# Substitutions in a minibinder against a GIY-YIG domain protein

A tyrosine, with its broad ring and hydrogen-bonding tip, sits on a helix of our target, a GIY-YIG domain-containing protein from Xanthomonadales. The site around it combines that helix with strand residues, including leucines, a glycine, a phenylalanine and arginines.

Target sequence: MKRDLVTATPAADAASQSPEADGAWCLYLIECRNGSYYAGITNRLDARYAAHVAGRGARYTRANPPLRLLGFRRYPDRASASRAEWQIKQLPRKRKLAFLLADSSQ

Starting binder, 67 residues: QTPEERARVLFLNFLMAYARAKRDGTPENRRTLLEAFAFFQAFAREHPSPDVARTLAYLERLVAELQ

The two are predicted to dock like this:
């Protein structure tokens, strides 16, 4: 019976009603409170972003807390997401969002 | 971005603003929650569907419970 109480929390309820992704690999971009952008990859975006906000995500986002999620872009596999992560990290800040959203206009 | 991708971003941003306002109910945290809620409301008007409507109703309840 203890598990039923945990699943009734607001976070659990919100997750059950979210427009969930299918677990595909994606590249995501976070705006941090210091104005910088943080890029990463995951196949569990909701959990990964929640970890960043909770201070359990990455060293950088622990030092520079997330302000908002700017977007994400799906990739066929982890290898292609990893290549895109390398590419976006080489870009200046002002070009990162355009890179992330470029293929959304296919 | 597809409408589904936009909805997910707006939803996650709402959830984080909600968690902050629930933990610490400052005027600033309430303002950012209402702003995030307004973005989802605008999305729901632009892309109506049964799933979006159900999600919106849930978010309305969460906002109401904090007031």
């Amino acid at each position: 019976m203890k598990r039923d109480l945990v699943t009734a929390t607001p976070a659990a309820d919100a997750a059950s009603q979210s427009p969930e992704a299918d677990g595909a690999w994606c590249l995501y971009l976070i705006e941090c409170r210091n104005g910088s952008y943080y890029a990463g990859i995951t196949n569990r975006l909701d959990a990964r972003y929640a970890a960043h906000v909770a201070g359990r995500g990455a060293r950088y986002t622990r030092a520079n807390p997330p302000l908002r999620l700017l977007g994400f872009r799906r990739y066929p596999d982890r290898a292609s997401a990893s290549r895109a992560e390398w590419q976006i990290k080489q870009l200046p800040r002002k070009r990162k969002l355009a890179f992330l959203l470029a293929d959304s206009s296919q | 971005q597809t409408p589904e991708e936009r909805a997910r971003v707006l939803f996650l941003n709402f959830l984080m603003a909600y968690a902050r306002a629930k933990r610490d109910g400052t005027p600033e945290n309430r303002r950012t929650l209402l702003e995030a809620f307004a973005f989802f409301q605008a999305f729901a008007r632009e892309h109506p569907s049964p799933d979006v409507a159900r999600t919106l109703a849930y978010l309305e309840r969460l906002v109401a419970e904090l007031q």

The binder's first helix lies across this tyrosine, target Y49, and the target strand containing L69, G71 and F72. All structures and binding changes here come from computation, with nothing measured at the bench.

Each variant is compared with the parent, meaning the best design so far, and its substitutions carry forward only if it ranks higher. Substitutions are always in the binder.

## V9->K and N13->Q

Binder V9 rests against target L69, G71 and F72, while binder N13 touches L69 and hydrogen bonds to its backbone. Does a variant with V9->K and N13->Q retain less affinity than the parent?

Prediction: Yes, it retains far less.

No reliable bound arrangement emerges. Lysine brings charge to a greasy patch and glutamine lengthens the hydrogen-bonding side chain, so either could be responsible.

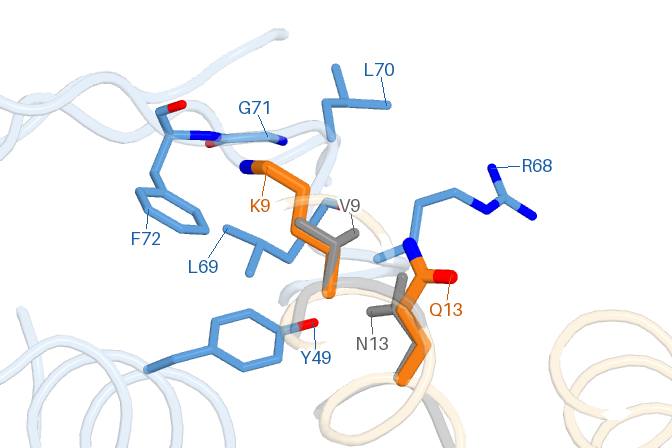
V9->K and N13->Q overlaid on the parent's pose, with old side chains gray, new ones orange, and target Y49 and R68 through F72 blue. Only one of the repeated predictions is pictured each time, with dashes for its possible hydrogen bonds; the text follows the consensus of the predictions, so the two can differ.

## V9->W and R54->Y

Binder V9 sits on the target strand, whereas R54, in the binder's third helix, only grazes target Q17. Do V9->W and R54->Y weaken binding?

Prediction: Yes, severely.

The binder cannot be placed with confidence. Tryptophan's bulk against the strand is the likelier cause, though the pair leaves this unproven.

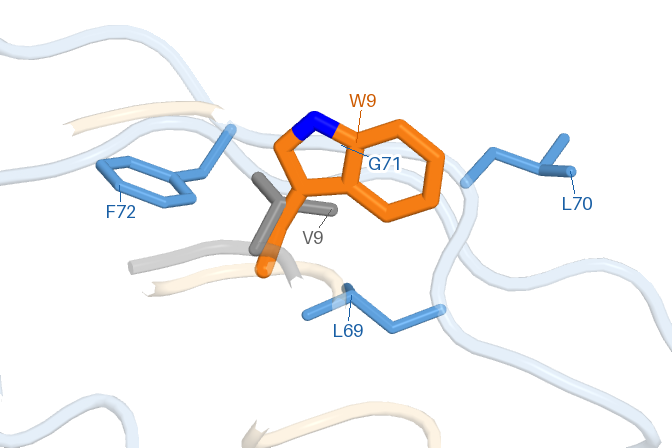
V9->W beside target L69, L70, G71 and F72.

## F11->K

Binder F11, in the first helix, leans on target A14, S18 and P19. Imagine a binder that differs from the parent only by F11->K. How would its affinity compare?

Prediction: Much higher, and this variant becomes the parent.

The lysine has no lasting target contact. The binder shifts, bringing its M16 against target A50, while its L12 leaves target L69 and its Y58 leaves target Q17. Releasing the target's N-terminal stretch may let the helix settle better, but the contacts do not clearly explain so large a gain.

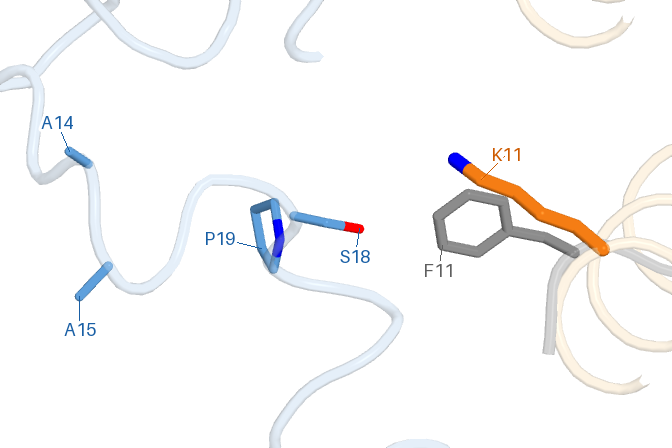
F11->K near target A14, A15, S18 and P19.

## E5->M and L12->I

On the first helix, binder E5 touches target F72, and binder L12 meets target D46 and Y49. Should the variant with E5->M and L12->I be considered a downgrade?

Prediction: Yes, a downgrade.

The pose changes. Methionine still touches target F72, and isoleucine adds target L45 and L69, so more contacts need not mean a better design. Isoleucine's branching near the backbone may suit the helix less well, or the glutamate's charge may be missed.

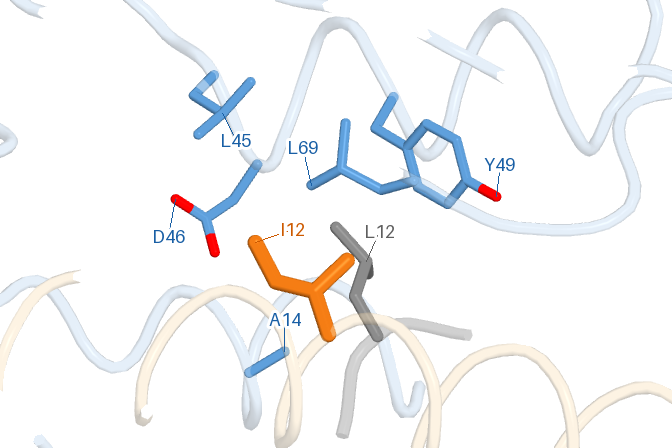
L12->I among target A14, L45, D46, Y49 and L69.

## M16->H and A17->K

Further along that helix, binder M16 lies against target Y49, A50 and V53, while binder A17 has no consistent partner. Does the variant with M16->H and A17->K retain less affinity?

Prediction: No, it holds more, and both substitutions carry forward.

In an adjusted pose, histidine hydrogen bonds to target Y49 and nestles among Y49, V53, P66 and L67. Lysine hydrogen bonds to the backbone of target L67, and binder L12 regains target L69. Either new hydrogen bond could help fix the helix in place.

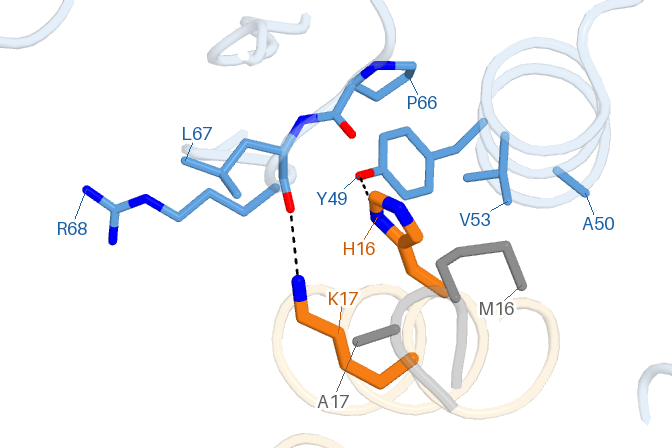
M16->H and A17->K with target Y49, A50, V53, P66, L67 and R68.

## V9->L and R23->M

Binder V9 now contacts target L69 and F72, and binder R23, late in the first helix, makes no stable contact. Do V9->L and R23->M weaken binding?

Prediction: No, binding looks about the same, so the parent stays.

Leucine touches target L69, L70 and G71, while methionine remains unengaged. The strand seems to accept a slightly larger aliphatic side chain without rewarding it.

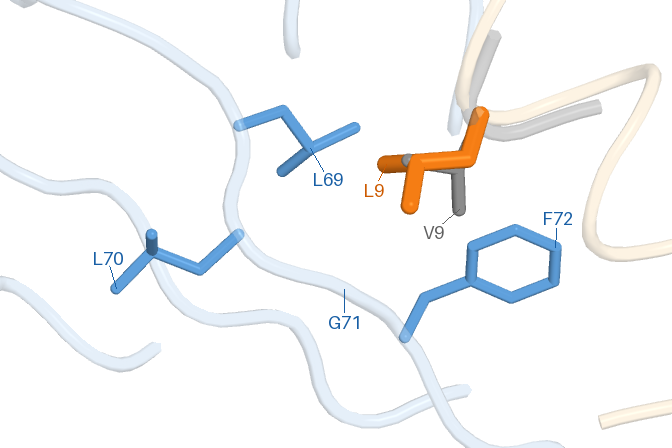
V9->L beside target L69, L70, G71 and F72.

## E5->Y and N13->I

Binder E5 lies by target F72. Binder N13 touches target R68 and L69 and hydrogen bonds to the L69 backbone. Picture the parent with E5->Y and N13->I. How would its affinity compare?

Prediction: Far lower.

No convincing complex forms. Isoleucine's side chain cannot make asparagine's hydrogen bond, a plausible cause, although the bulky tyrosine may contribute.

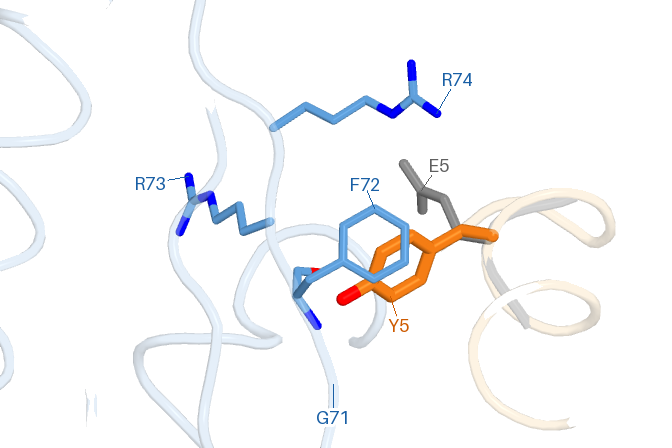
E5->Y overlaid on the parent's pose, near target G71, F72, R73 and R74.

## Q1->N and R8->Y

At the binder's tip, Q1 hydrogen bonds to the backbone of target F72 and touches target L101 and S104. Binder R8 contacts target L45 and F72, forms a salt bridge with D46, and sits near the like-charged R74. Is the variant with Q1->N and R8->Y a downgrade?

Prediction: Yes, it is a step down.

The binder moves, and the shorter asparagine only brushes target F72 and L101. Tyrosine keeps the packing against target L45 and F72 but loses the salt bridge. A looser tip or an awkward ring could account for the decline.

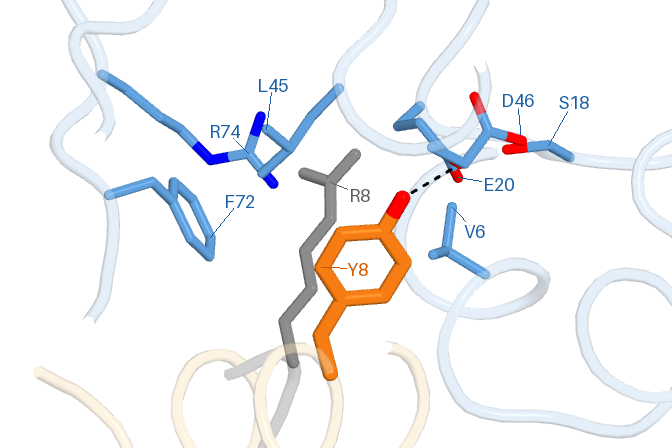
R8->Y with nearby target residues including L45, D46, F72 and R74.

## N13->Y and R54->Q

Binder N13 hydrogen bonds to the target backbone at L69, while binder R54 now has no regular partner. Does the variant with N13->Y and R54->Q retain less affinity?

Prediction: Yes, much less.

The binder's placement becomes uncertain. Suspicion falls on position 13, where a large ring replaces a compact amide directly against the strand.

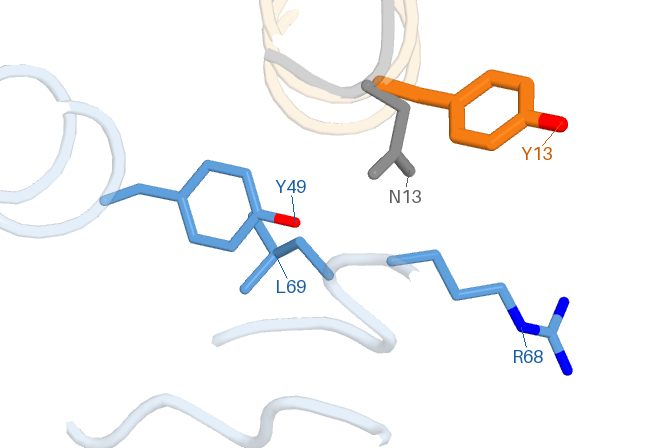
N13->Y overlaid on the parent's pose, with target Y49, R68 and L69.

## N13->F

Here binder N13, which lies against target R68 and L69, changes alone. Does N13->F weaken binding?

Prediction: Yes, drastically.

This single substitution leaves no dependable binding pose. Phenylalanine probably costs the backbone hydrogen bond and crowds the strand as well.

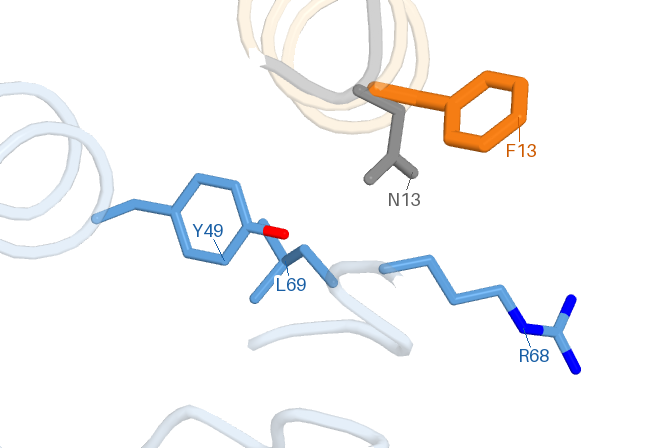
N13->F overlaid on the parent's pose, with target Y49, R68 and L69.

## V9->F

Binder V9 fits against target L69 and F72. Imagine V9->F as the only difference from the parent. How would affinity compare?

Prediction: Much lower.

No trustworthy pose is found. Since leucine is tolerated here, the likely problem is the size and rigidity of an aromatic ring so close to the strand.

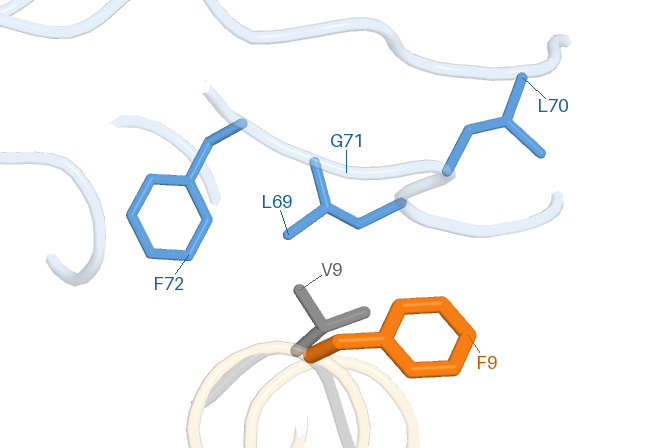
V9->F overlaid on the parent's pose, beside target L69 through F72.

## K11->R and H16->D

Binder K11 skims target Q17 and S18. Binder H16 hydrogen bonds to target Y49 and packs among Y49, V53, P66 and L67. Should we count K11->R with H16->D as a downgrade?

Prediction: Yes, a downgrade.

As the binder repositions, the new arginine forms a salt bridge with target D46, and binder R20 hydrogen bonds to the backbone of target P66. Aspartate keeps the bond to target Y49 but packs only against V53. The polar gains may not repay the loss of histidine's ring.

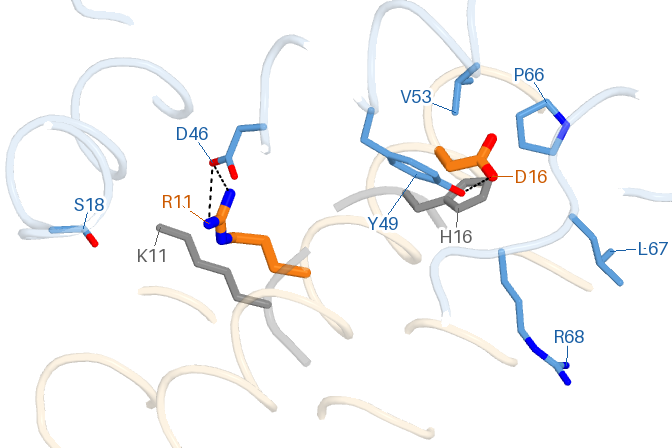
H16->D and K11->R with target S18, D46, Y49, V53 and P66 through R68.

## E5->M and H16->Y

Binder E5 touches target F72, and binder H16 spans from target Y49 and V53 to P66 and L67. Does the variant with E5->M and H16->Y retain less affinity?

Prediction: Yes, far less.

Methionine keeps target F72 in a shifted pose, but tyrosine contacts only target V53, and binder L12 now meets target Y49. The larger ring probably cannot reproduce histidine's fit, though E5->M may share the blame.

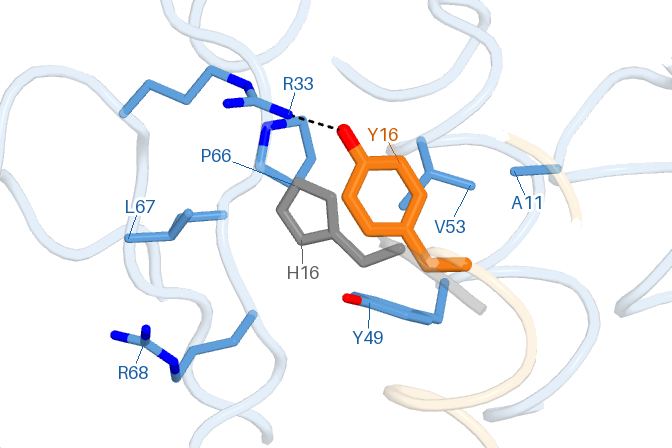
H16->Y with target residues including Y49, V53, P66 and L67.

## R20->E and F39->D

Binder R20, on the first helix, sits near another positive charge, target R33. Binder F39, on the second, has no persistent target contact. Do R20->E and F39->D weaken binding?

Prediction: No, they strengthen it, giving a new parent.

Glutamate forms a salt bridge with target R33, while aspartate stays out of the interface. Turning repulsion into attraction is the likeliest explanation, even though binder K17 now lies near that same arginine. Neither substitution is tested alone.

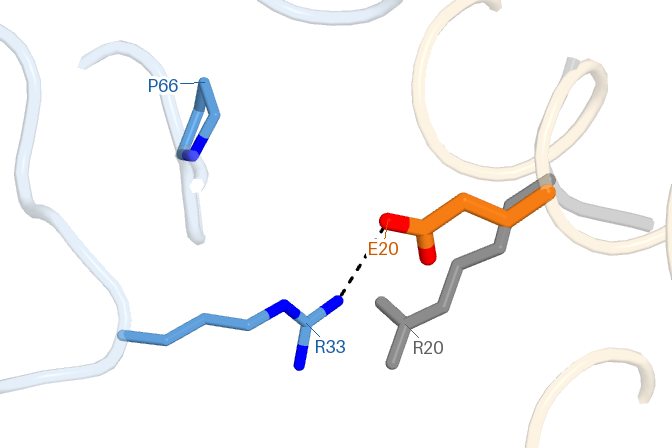
R20->E beside target R33 and P66.

## H16->E and E20->Q

Binder H16 now hydrogen bonds to both target Y49 and the P66 backbone, and binder E20 pairs with target R33. Suppose the parent takes on H16->E and E20->Q. How would its affinity compare?

Prediction: Far lower.

The new glutamate touches target Y49, A50 and V53 without either hydrogen bond, and glutamine hardly reaches target R33. Binder L12 also trades target L45 for Y49. Losing neighboring polar anchors together probably explains the drop.

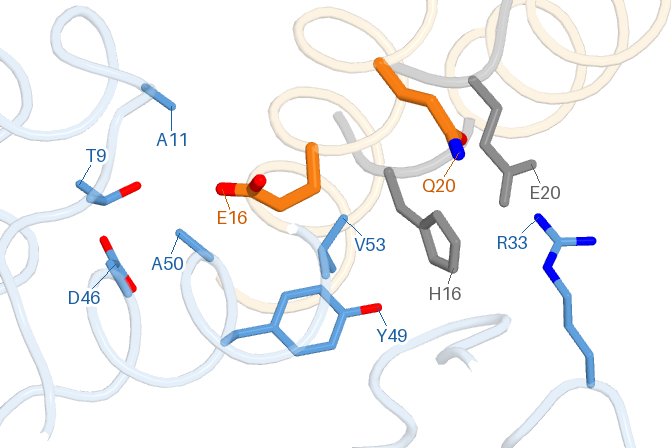
H16->E and E20->Q with target residues including R33, Y49, A50 and V53.

## Q1->H and N13->L

Binder Q1 rests on target L101, and binder N13 holds the target strand at R68 and L69. Would Q1->H with N13->L be a downgrade?

Prediction: Yes, a large one.

Histidine preserves the contact with target L101. Leucine keeps target R68 but loses L69 and its backbone hydrogen bond. Because leucine is close to asparagine in size, this suggests that the amide chemistry matters.

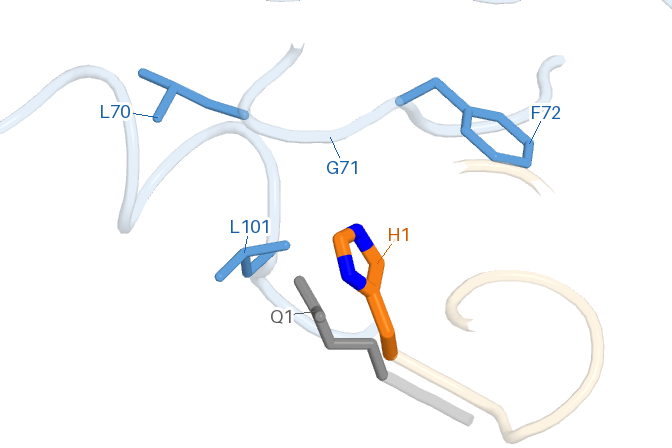
Q1->H near target L70, G71, F72 and L101.

## R8->L

Binder R8 lies against target L45 and F72, close to both its salt bridge partner D46 and the positive R74. Does the R8->L variant retain less affinity?

Prediction: No, it retains about the same, and the parent keeps R8.

Leucine touches only target F72. The lost attraction to target D46 may be offset by relief from R74, a reminder that a salt bridge's value depends on its neighbors.

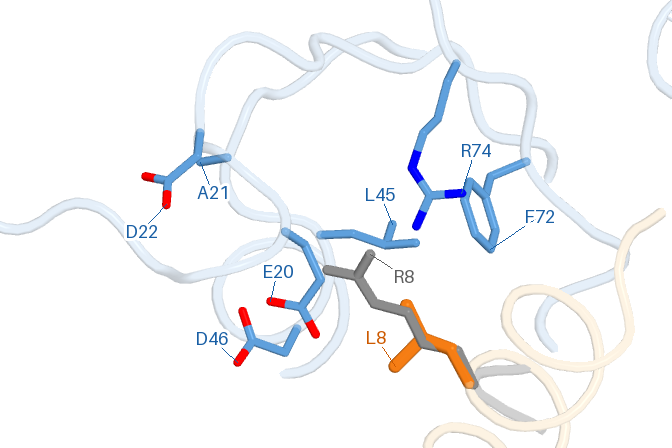
R8->L with target residues including L45, D46, F72 and R74.

## Q1->E and N13->D

Binder Q1 contacts target L101, while binder N13 hydrogen bonds to the backbone of target L69. Do Q1->E and N13->D weaken binding?

Prediction: Yes, they do.

The binder shifts, leaving glutamate in faint contact with target L101 and aspartate just grazing target L67 and R68. Binder E5 loses a salt bridge with target R74. Aspartate has asparagine's shape but lacks its hydrogen bond donor, which may explain part of the loss.

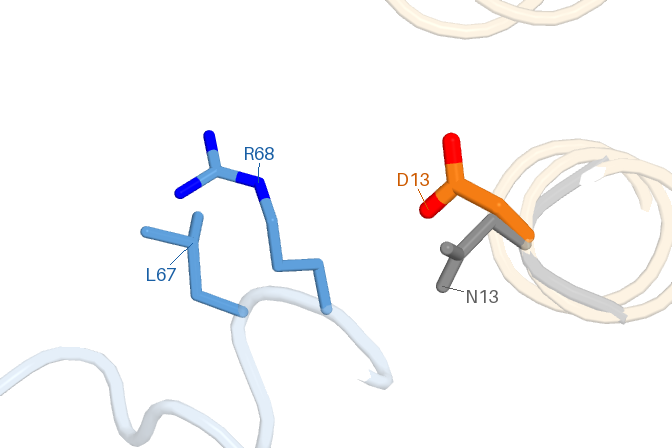
N13->D near target L67 and R68, with the parent overlaid on the variant's pose.

## Q1->N and V9->A

Binder Q1 meets target L101, and binder V9 presses against target L69 and F72. Imagine shortening both, with Q1->N and V9->A. How would affinity compare?

Prediction: Much lower.

In the altered pose, asparagine hydrogen bonds to the backbone of target F72 and makes a backbone hydrogen bond with target S104. Alanine scarcely reaches target L69 and F72, and binder H16 loses its bond to target P66. Alanine is probably too small to seat the helix, although Q1->N may also cost something.

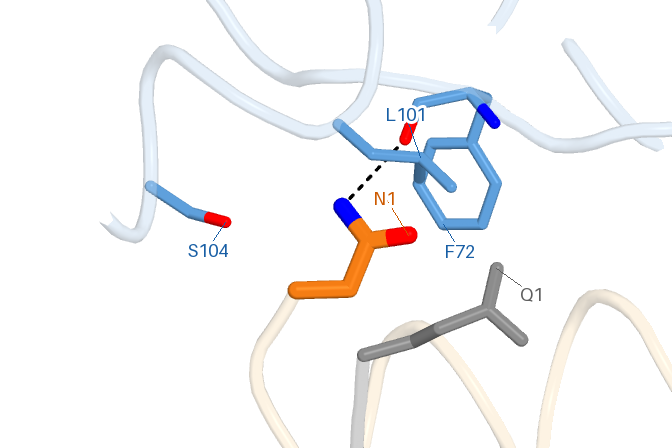
Q1->N near target F72, L101 and S104.

## The resulting design

The best design carries F11->K, M16->H, A17->K, R20->E and F39->D. It is predicted to bind far better than the start, with a confidently modelled interface.

Final sequence: QTPEERARVLKLNFLHKYAEAKRDGTPENRRTLLEAFADFQAFAREHPSPDVARTLAYLERLVAELQ

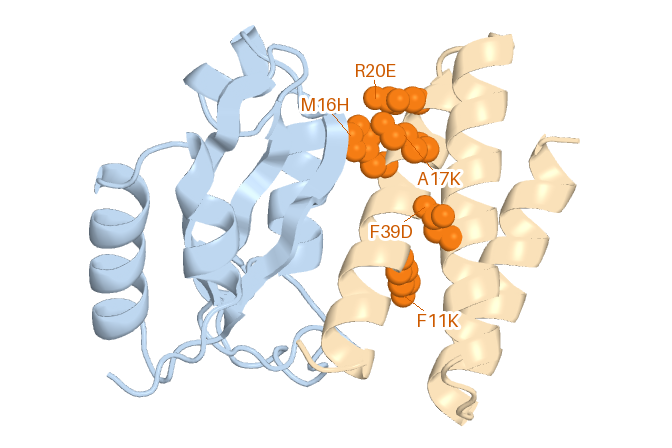
The whole final complex, with the target pale blue, the binder pale orange, and side chains that differ from the start as orange spheres.

## What this target wants from a binder

The predictions favor an interface carried by the binder's first helix, centered on positions 9, 13 and 16. Position 9 wants a medium aliphatic side chain, valine or leucine, against the target strand around L69. Position 13 wants asparagine, hydrogen bonded to that strand's backbone, and every variant replacing it ranks lower. Position 16 does best with histidine, which links target Y49 to P66 and L67.

Around this core, the favored binder has leucine at 12, lysine at 17 reaching the target backbone, and glutamates at 5 and 20 facing target R74 and R33. Position 8 accepts arginine or leucine. Position 11 does much better with lysine than phenylalanine, despite giving up contacts.

The predictions argue against aromatic rings at 9 and 13. Less firmly, because the evidence comes from paired substitutions, they also argue against alanine or lysine at 9, acids or tyrosine at 16, and a positive charge at 20.